A binder for this site on an MmcQ/YjbR family DNA-binding protein from Actinomycetota has two kinds of chemistry to satisfy. Lysines, arginines and acidic residues are costly to bury without polar partners, while a neighbouring loop mixes aromatic rings with exposed backbone groups. All structures and binding outcomes described here are computed predictions, and none comes from an assay.

Target sequence: MATMTDLDELALALPHATKERDGEGRPAYKVHGKLFCLHRSRRPDAVDPATGERLDDVLMFRVADLDVKELLLSDDRGIYFTTPHFNGYPAVLVRIPELAHLDRGELHDLVAEAWLTRAQKRVAKAWLAENAEG

Starting nanobody: EVQLVESGGGLVQPGGSLTLSCAASGFASDDTQDAWYRQAPGKKRELVAAIYSGGGTYYMDSVKGRFTISRDNAKNSVYLQMNSLRAEDTAVYYCAREDFDNLGKISWGQGTLVTVSS

The two are predicted to dock like this:
Amino acid sequence: MATMTDLDELALALPHATKERDGEGRPAYKVHGKLFCLHRSRRPDAVDPATGERLDDVLMFRVADLDVKELLLSDDRGIYFTTPHFNGYPAVLVRIPELAHLDRGELHDLVAEAWLTRAQKRVAKAWLAENAEG
Amino acid sequence: EVQLVESGGGLVQPGGSLTLSCAASGFASDDTQDAWYRQAPGKKRELVAAIYSGGGTYYMDSVKGRFTISRDNAKNSVYLQMNSLRAEDTAVYYCAREDFDNLGKISWGQGTLVTVSS
């Protein structure tokens, strides 16, 4: 059962990963100054269908490409979603409470894949070589 | 910060064409999404088309096949080619840029009016 603490630990364990916070304390995770995961601010495209209020618990994760995006969106657990704002952009959204439906290994893979989309090729290759060793 | 200036709006007959331009100034990362929104009187602002820095595009259903969004990185400009215009396309069109490497900050232009009328 994964949490925001797990996300923070997993993201910051990746080489050259850094954290910033916006004016409301929402974290953003970057590698080489390039964003791979974001606690998104309130936006008009992401609203609670029951209340109509803009969501404040939305995480954005970069994904490798639109095929990976579609694969994740097809997950019948309903964890991953998108909005029209992100059409054509290789990212998926997750609400923070839905982290509880991921084990730490699944969250690690999601975070690491996001980091891989932005990491320098040399750094990514070294990380993959180390993590492919059995 | 980033400033966006739209141009190219005007009066056009149904079936006609217009090209909207959005000139950006100021710093932008290489991870952005540029978009055209529109707002007709009494209606909510709606996303018309978007293009991200890697080339992926989006179009709302009612404009697919008629509108084309494009980006010229050398001119730091975004365009919306609007063909086969209909009365329902009448709106103020706004350019927007989201900079994902700047915590998803969105910059908006001032809007340019498109009127489709015979």

Numbering is sequential along each chain and follows no antibody scheme. At the outset, the binder's Asp30, Asp31, Glu98 and Asp101 form salt bridges with basic target residues. Its Phe100 lies against target Met60, Phe86 and Tyr89, while its Gln33, Tyr52 and Tyr58 meet the aromatic loop, which includes target His85. This nanobody is the first working design.

## Candidate 1

After A28I + Y58D + D101N, the predicted affinity for the target is much lower. In CDR3, Asn101 keeps a hydrogen bond to the target backbone at Leu35 and adds one at Gly33, but gives up the salt bridge to Arg118 and the bond to Lys30. In CDR2, Asp58 hardly reaches target Asn87, where the tyrosine rested. Position 28 in CDR1 makes no lasting contact either way. No single swap can be blamed, and none is kept.

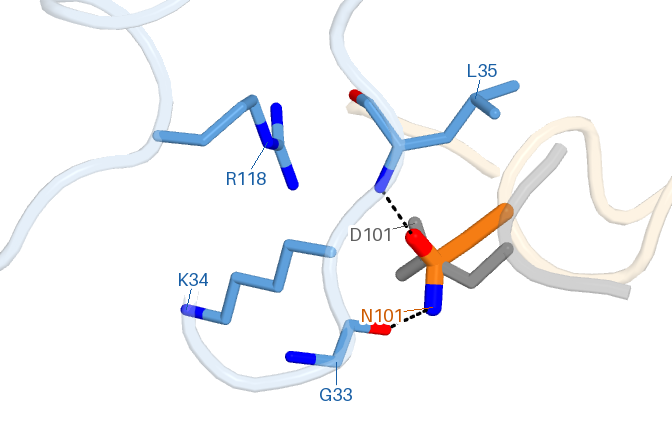
The D101N swap, with the old side chain gray, the new one orange, and target Gly33, Lys34, Leu35 and Arg118 blue. In every panel, a dashed line is a polar contact in that particular model; the text counts only contacts that most of the models share.

## Candidate 2

For this binder, Q33H + F100L + I106S is predicted to hinder binding severely. The original residues engage target His85, the hydrophobic patch around Phe86, and Arg43, respectively. The variant cannot be placed reliably on the target, so its contacts offer no explanation.

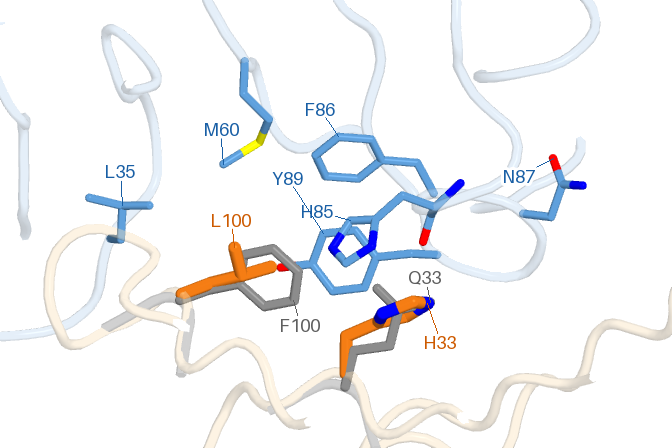
F100L and Q33H beside target Met60, His85, Phe86 and Tyr89.

## Candidate 3

A first look at E98D + F100Y suggests that it hurts modelled binding badly. The shorter Asp98 in CDR3 still bonds to target His85 but loses the salt bridge to Arg43. Tyr100 stays against target Phe86 and Tyr89 but leaves Met60, perhaps because a hydroxyl suits that nonpolar patch poorly. Either loss could matter.

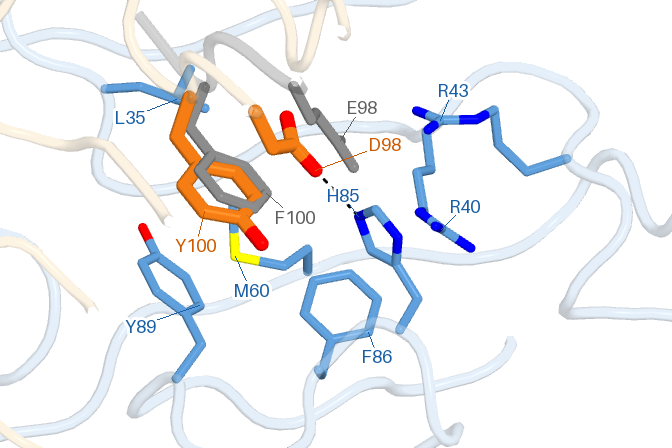
F100Y and E98D with target Arg43, Met60, His85, Phe86 and Tyr89.

## Candidate 4

The A28I + Q33R + Y58D variant's computed affinity, compared with that of the working design, is higher. Arg33 in CDR1 preserves glutamine's packing on target His85 and its bond to that backbone, and adds a hydrogen bond to the histidine side chain. Asp58 now bonds to target Asn87 as well as touching it, while Ile28 still has no stable partner.

A28I and Y58D also appear in candidate 1, so the contrast probably arises from gaining Arg33, keeping Asp101, or both. All three swaps enter the working design.

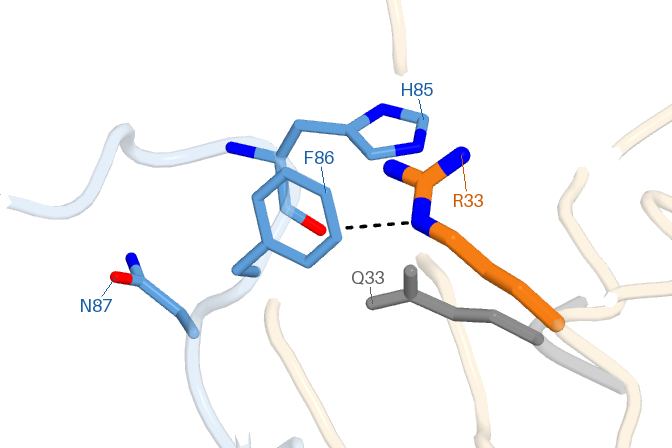
Q33R beside target His85, Phe86 and Asn87.

## Candidate 5

After D30P + R33I + Y52F, the predicted affinity is about the same. Pro30 in CDR1 forfeits salt bridges to target Lys34 and Arg118. Ile33 trades hydrogen bonds for nonpolar contact across target His85, Phe86 and Tyr89. Phe52 in CDR2 loses the hydroxyl that bonded to the His85 backbone, while the binder's framework Tyr37 picks up a bond to that histidine. Gains and losses may cancel, and the working design stands.

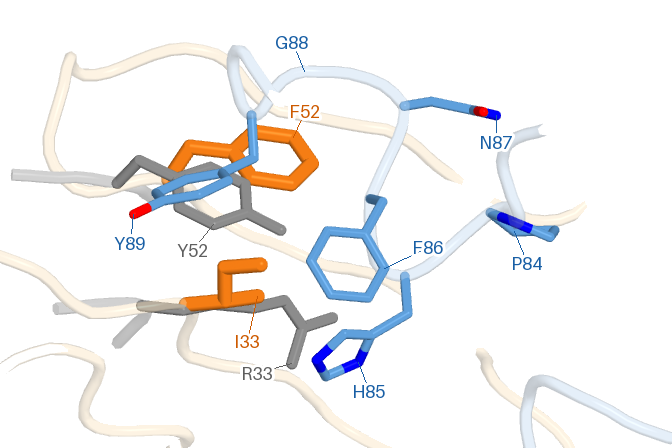
Y52F and R33I along the target loop from Pro84 to Tyr89.

## Candidate 6

For this binder, D31W + R33H + G104Y is expected to hinder binding greatly. In the working design, Asp31 pairs with target Arg62 and Arg118, Arg33 holds target His85, and the Gly104 backbone bonds to target Arg43. No dependable complex emerges for the variant, so lost charge and added bulk are only plausible causes.

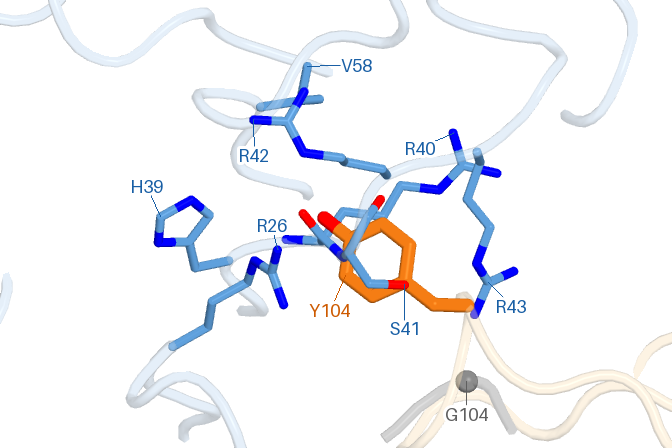
G104Y, with the variant laid onto the working design's pose, near target Arg40, Ser41, Arg42 and Arg43.

## Candidate 7

On a quick reading, D31F + G56P + F100Y seems to hurt predicted binding heavily. The swaps remove the Asp31 carboxylate, stiffen CDR2 where glycine grazes target Gly88, and again put a hydroxyl on Phe100. The modelled placement is too uncertain to separate these effects.

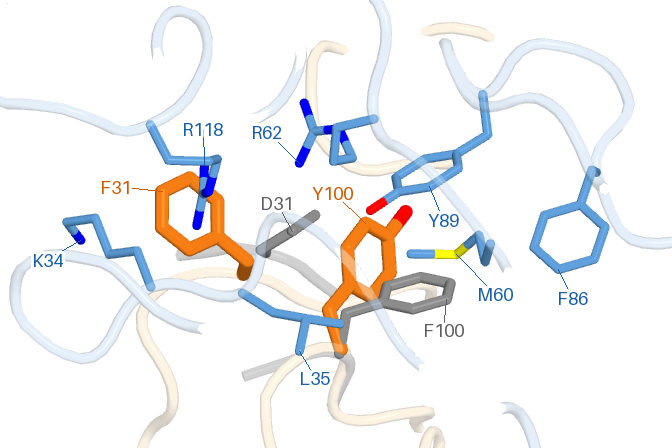
D31F and F100Y, superimposed on the working design's pose, among target Met60, Arg62, Phe86, Tyr89 and Arg118.

## Candidate 8

The E98Y + F100R variant's predicted affinity is far below that of the working design. An acid that paired with target Arg43 disappears, and a positive charge replaces the ring on the hydrophobic patch. Both changes seem ill suited to an arginine-rich neighbourhood, though there is no trustworthy structure to confirm this.

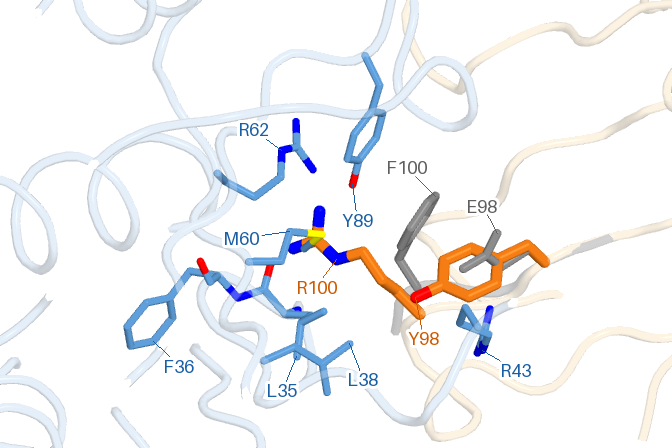
F100R and E98Y, overlaid on the working design's pose, near target Arg43, Met60, Arg62 and Tyr89.

## Candidate 9

After R33Q + D101I, the computed affinity is much lower. Position 33 reverts to glutamine, and isoleucine cannot reproduce the bonds from the Asp101 side chain to target Arg118 and the Leu35 backbone. Stranding those polar groups may be costly, but the variant's binding geometry is unresolved.

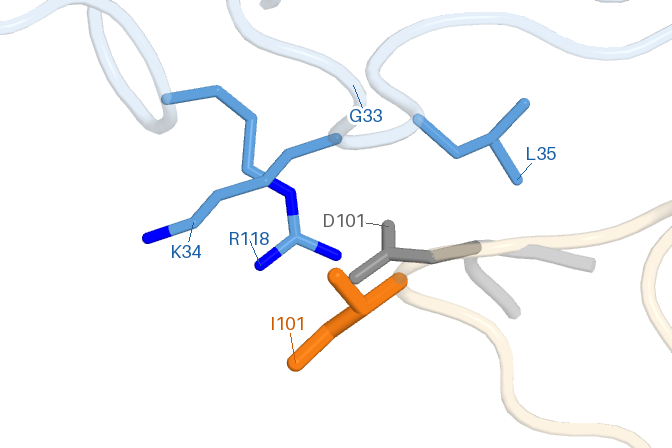
D101I beside target Gly33, Lys34, Leu35 and Arg118.

## Candidate 10

For this binder, R33T + D58S + L103W strongly hinders modelled binding. In CDR3, Leu103 touches only target Asp22, whereas tryptophan also covers Glu20, Arg21, Ala28 and Leu38. Meanwhile the short Thr33 lets go of target His85, and Ser58 loses target Asn87. The broader contact apparently does not make up for releasing the loop, and may carry a cost of its own.

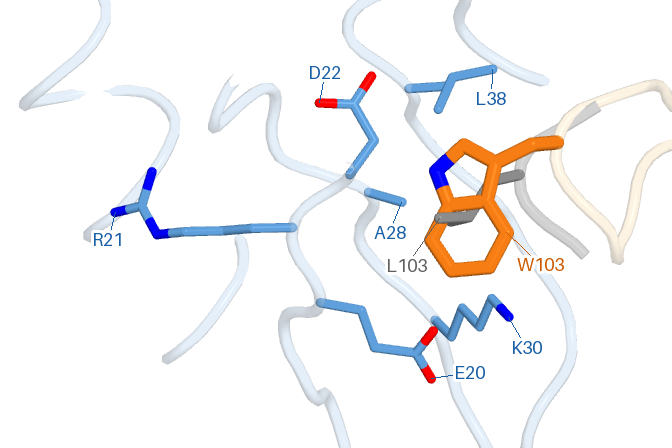
L103W against target Glu20, Arg21, Asp22, Ala28 and Leu38.

## Candidate 11

At first sight, R33M + Y52F hurts predicted binding badly. Met33 still rests on target His85 but makes neither of arginine's hydrogen bonds. Phe52 stays against target Gly88 and Tyr89 while dropping its own bond to the His85 backbone. The histidine thus loses polar partners at both positions, which may explain the fall.

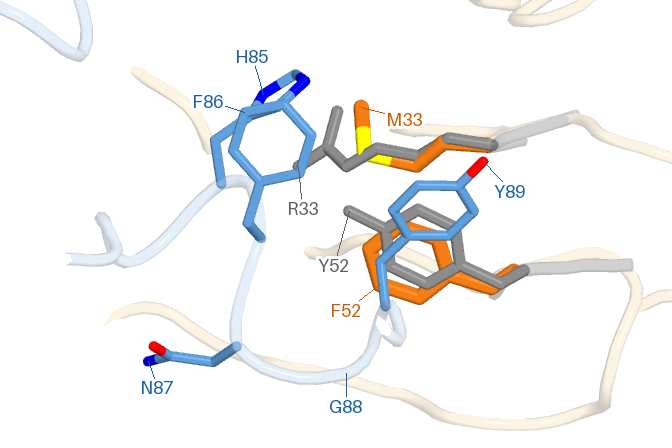
Y52F and R33M with target His85, Phe86, Gly88 and Tyr89.

## Candidate 12

The Y52F variant's expected affinity, set against that of the working design, is higher. The ring gives up its hydrogen bond to the target His85 backbone, keeps Gly88 and Tyr89, and now also reaches Phe86. Better aromatic packing seems to outweigh the bond. Because this variant differs from candidate 11 only at position 33, that earlier loss points to Met33. Y52F is carried forward.

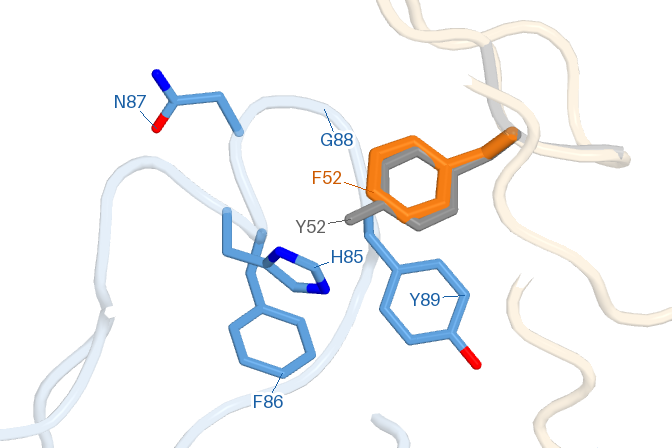
Y52F beside the target loop from His85 to Tyr89.

## Candidate 13

After G56S + D101N, the predicted affinity is higher. Where glycine only brushed target Gly88, Ser56 sits against it and bonds to its backbone. Asn101 loses the salt bridge to target Arg118 and the contact with Lys34, but retains the bonds to Leu35 and, unlike in candidate 1, Lys30. The serine may supply the gain while asparagine is merely tolerated, although neither is tested alone. Both join the working design.

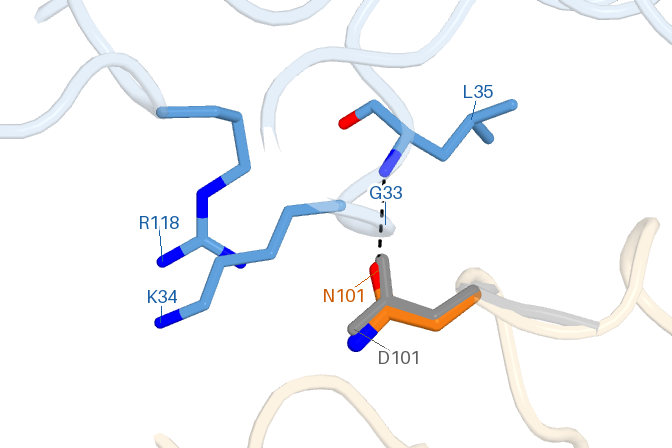
D101N with target Gly33, Lys34, Leu35 and Arg118.

## Candidate 14

For this binder, L103W is predicted to hinder binding. The indole extends beyond target Asp22 to Glu20, Arg21, Pro27, Ala28 and Leu38, while the binder's Ile106 loses touch with target Arg43. Covering charged groups without pairing them may cost more than the extra packing returns. Leucine stays.

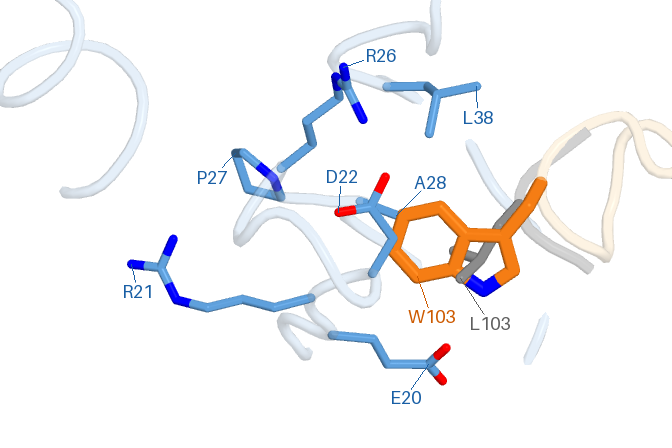
L103W among target Glu20, Arg21, Asp22, Pro27, Ala28 and Leu38.

## Candidate 15

In brief, R33M + F52Y seems to hurt computed binding severely. Met33 again lacks arginine's hydrogen bonds to target His85. Tyr52 recovers its bond to the His85 backbone but leaves target Phe86, and the binder's Phe100 slips off target Met60. Both swaps run against the preferences seen in candidates 11 and 12.

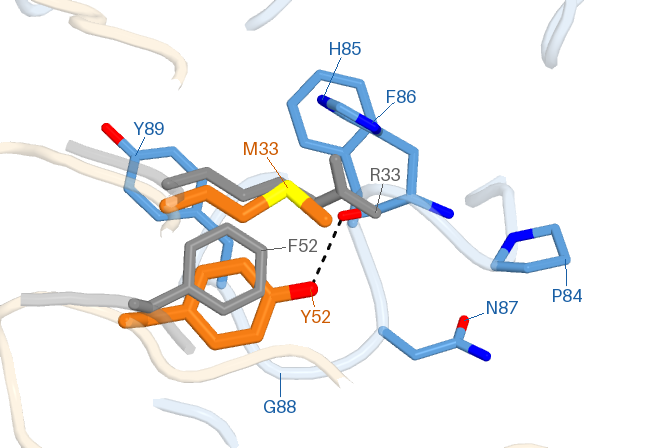
F52Y and R33M near target His85, Phe86, Gly88 and Tyr89.

## Candidate 16

The D31S + L103N variant's predicted affinity, compared with that of the working design, is much lower. Ser31 keeps the hydrogen bond to target Tyr89 but loses the salt bridges to Arg62 and Arg118. Asn103 exchanges contact with target Asp22 for bonds to Glu20 and Lys30 and a contact with Ala28. The missing charge is the likelier cause, though the two swaps are not separated.

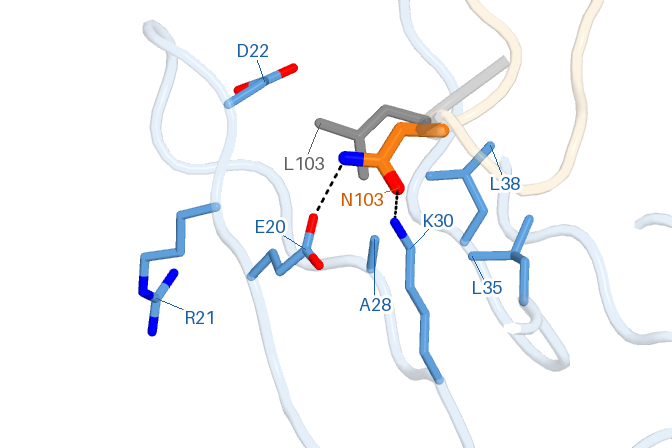
L103N beside target Glu20, Asp22, Ala28 and Lys30.

## What the target asks of a binder

The best design is candidate 13, which carries A28I + Q33R + Y52F + G56S + Y58D + D101N. Its interface is modelled with confidence, and it is predicted to bind far better than the starting nanobody.

Final sequence: EVQLVESGGGLVQPGGSLTLSCAASGFISDDTRDAWYRQAPGKKRELVAAIFSGGSTDYMDSVKGRFTISRDNAKNSVYLQMNSLRAEDTAVYYCAREDFNNLGKISWGQGTLVTVSS

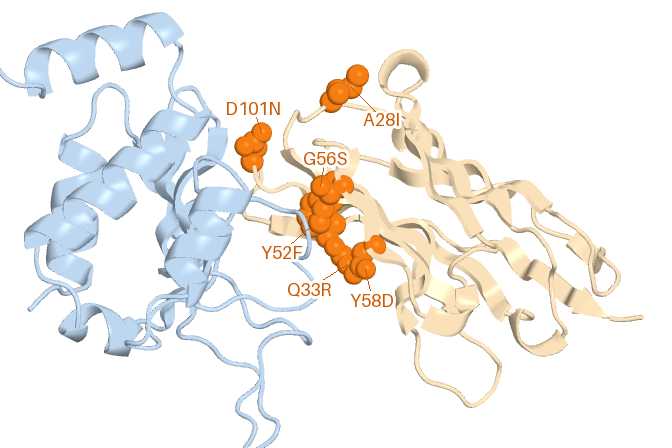
The final complex, with the target pale blue, the binder pale orange, and side chains that differ from the start as orange spheres.

The predictions favor a binder that gives the target's aromatic loop both hydrogen bonds and nonpolar rings. Binder Arg33 and Glu98 bond to target His85, and the short polar Asp58 and Ser56 bond to target Asn87 and the Gly88 backbone. Phenylalanines at 52 and 100 cover target Phe86 and Tyr89. The preference at 52 rests on a single swap, whereas that at 100 is inferred from combinations.

On the basic surface, the predictions favor an acid at binder position 31, facing target Arg62 and Arg118. Position 101 can do without its charge in the final setting, where it still bonds to target Lys30 and Leu35. Ile28 has no evident role in the interface.

The models disfavor methionine at 33 and tryptophan at 103, despite the latter's wider contact. Isoleucine at 33 breaks even only alongside other swaps, including the favorable Y52F. Every combination that replaces Asp31, Glu98 or Phe100 fares much worse, so these binder residues are best left in place.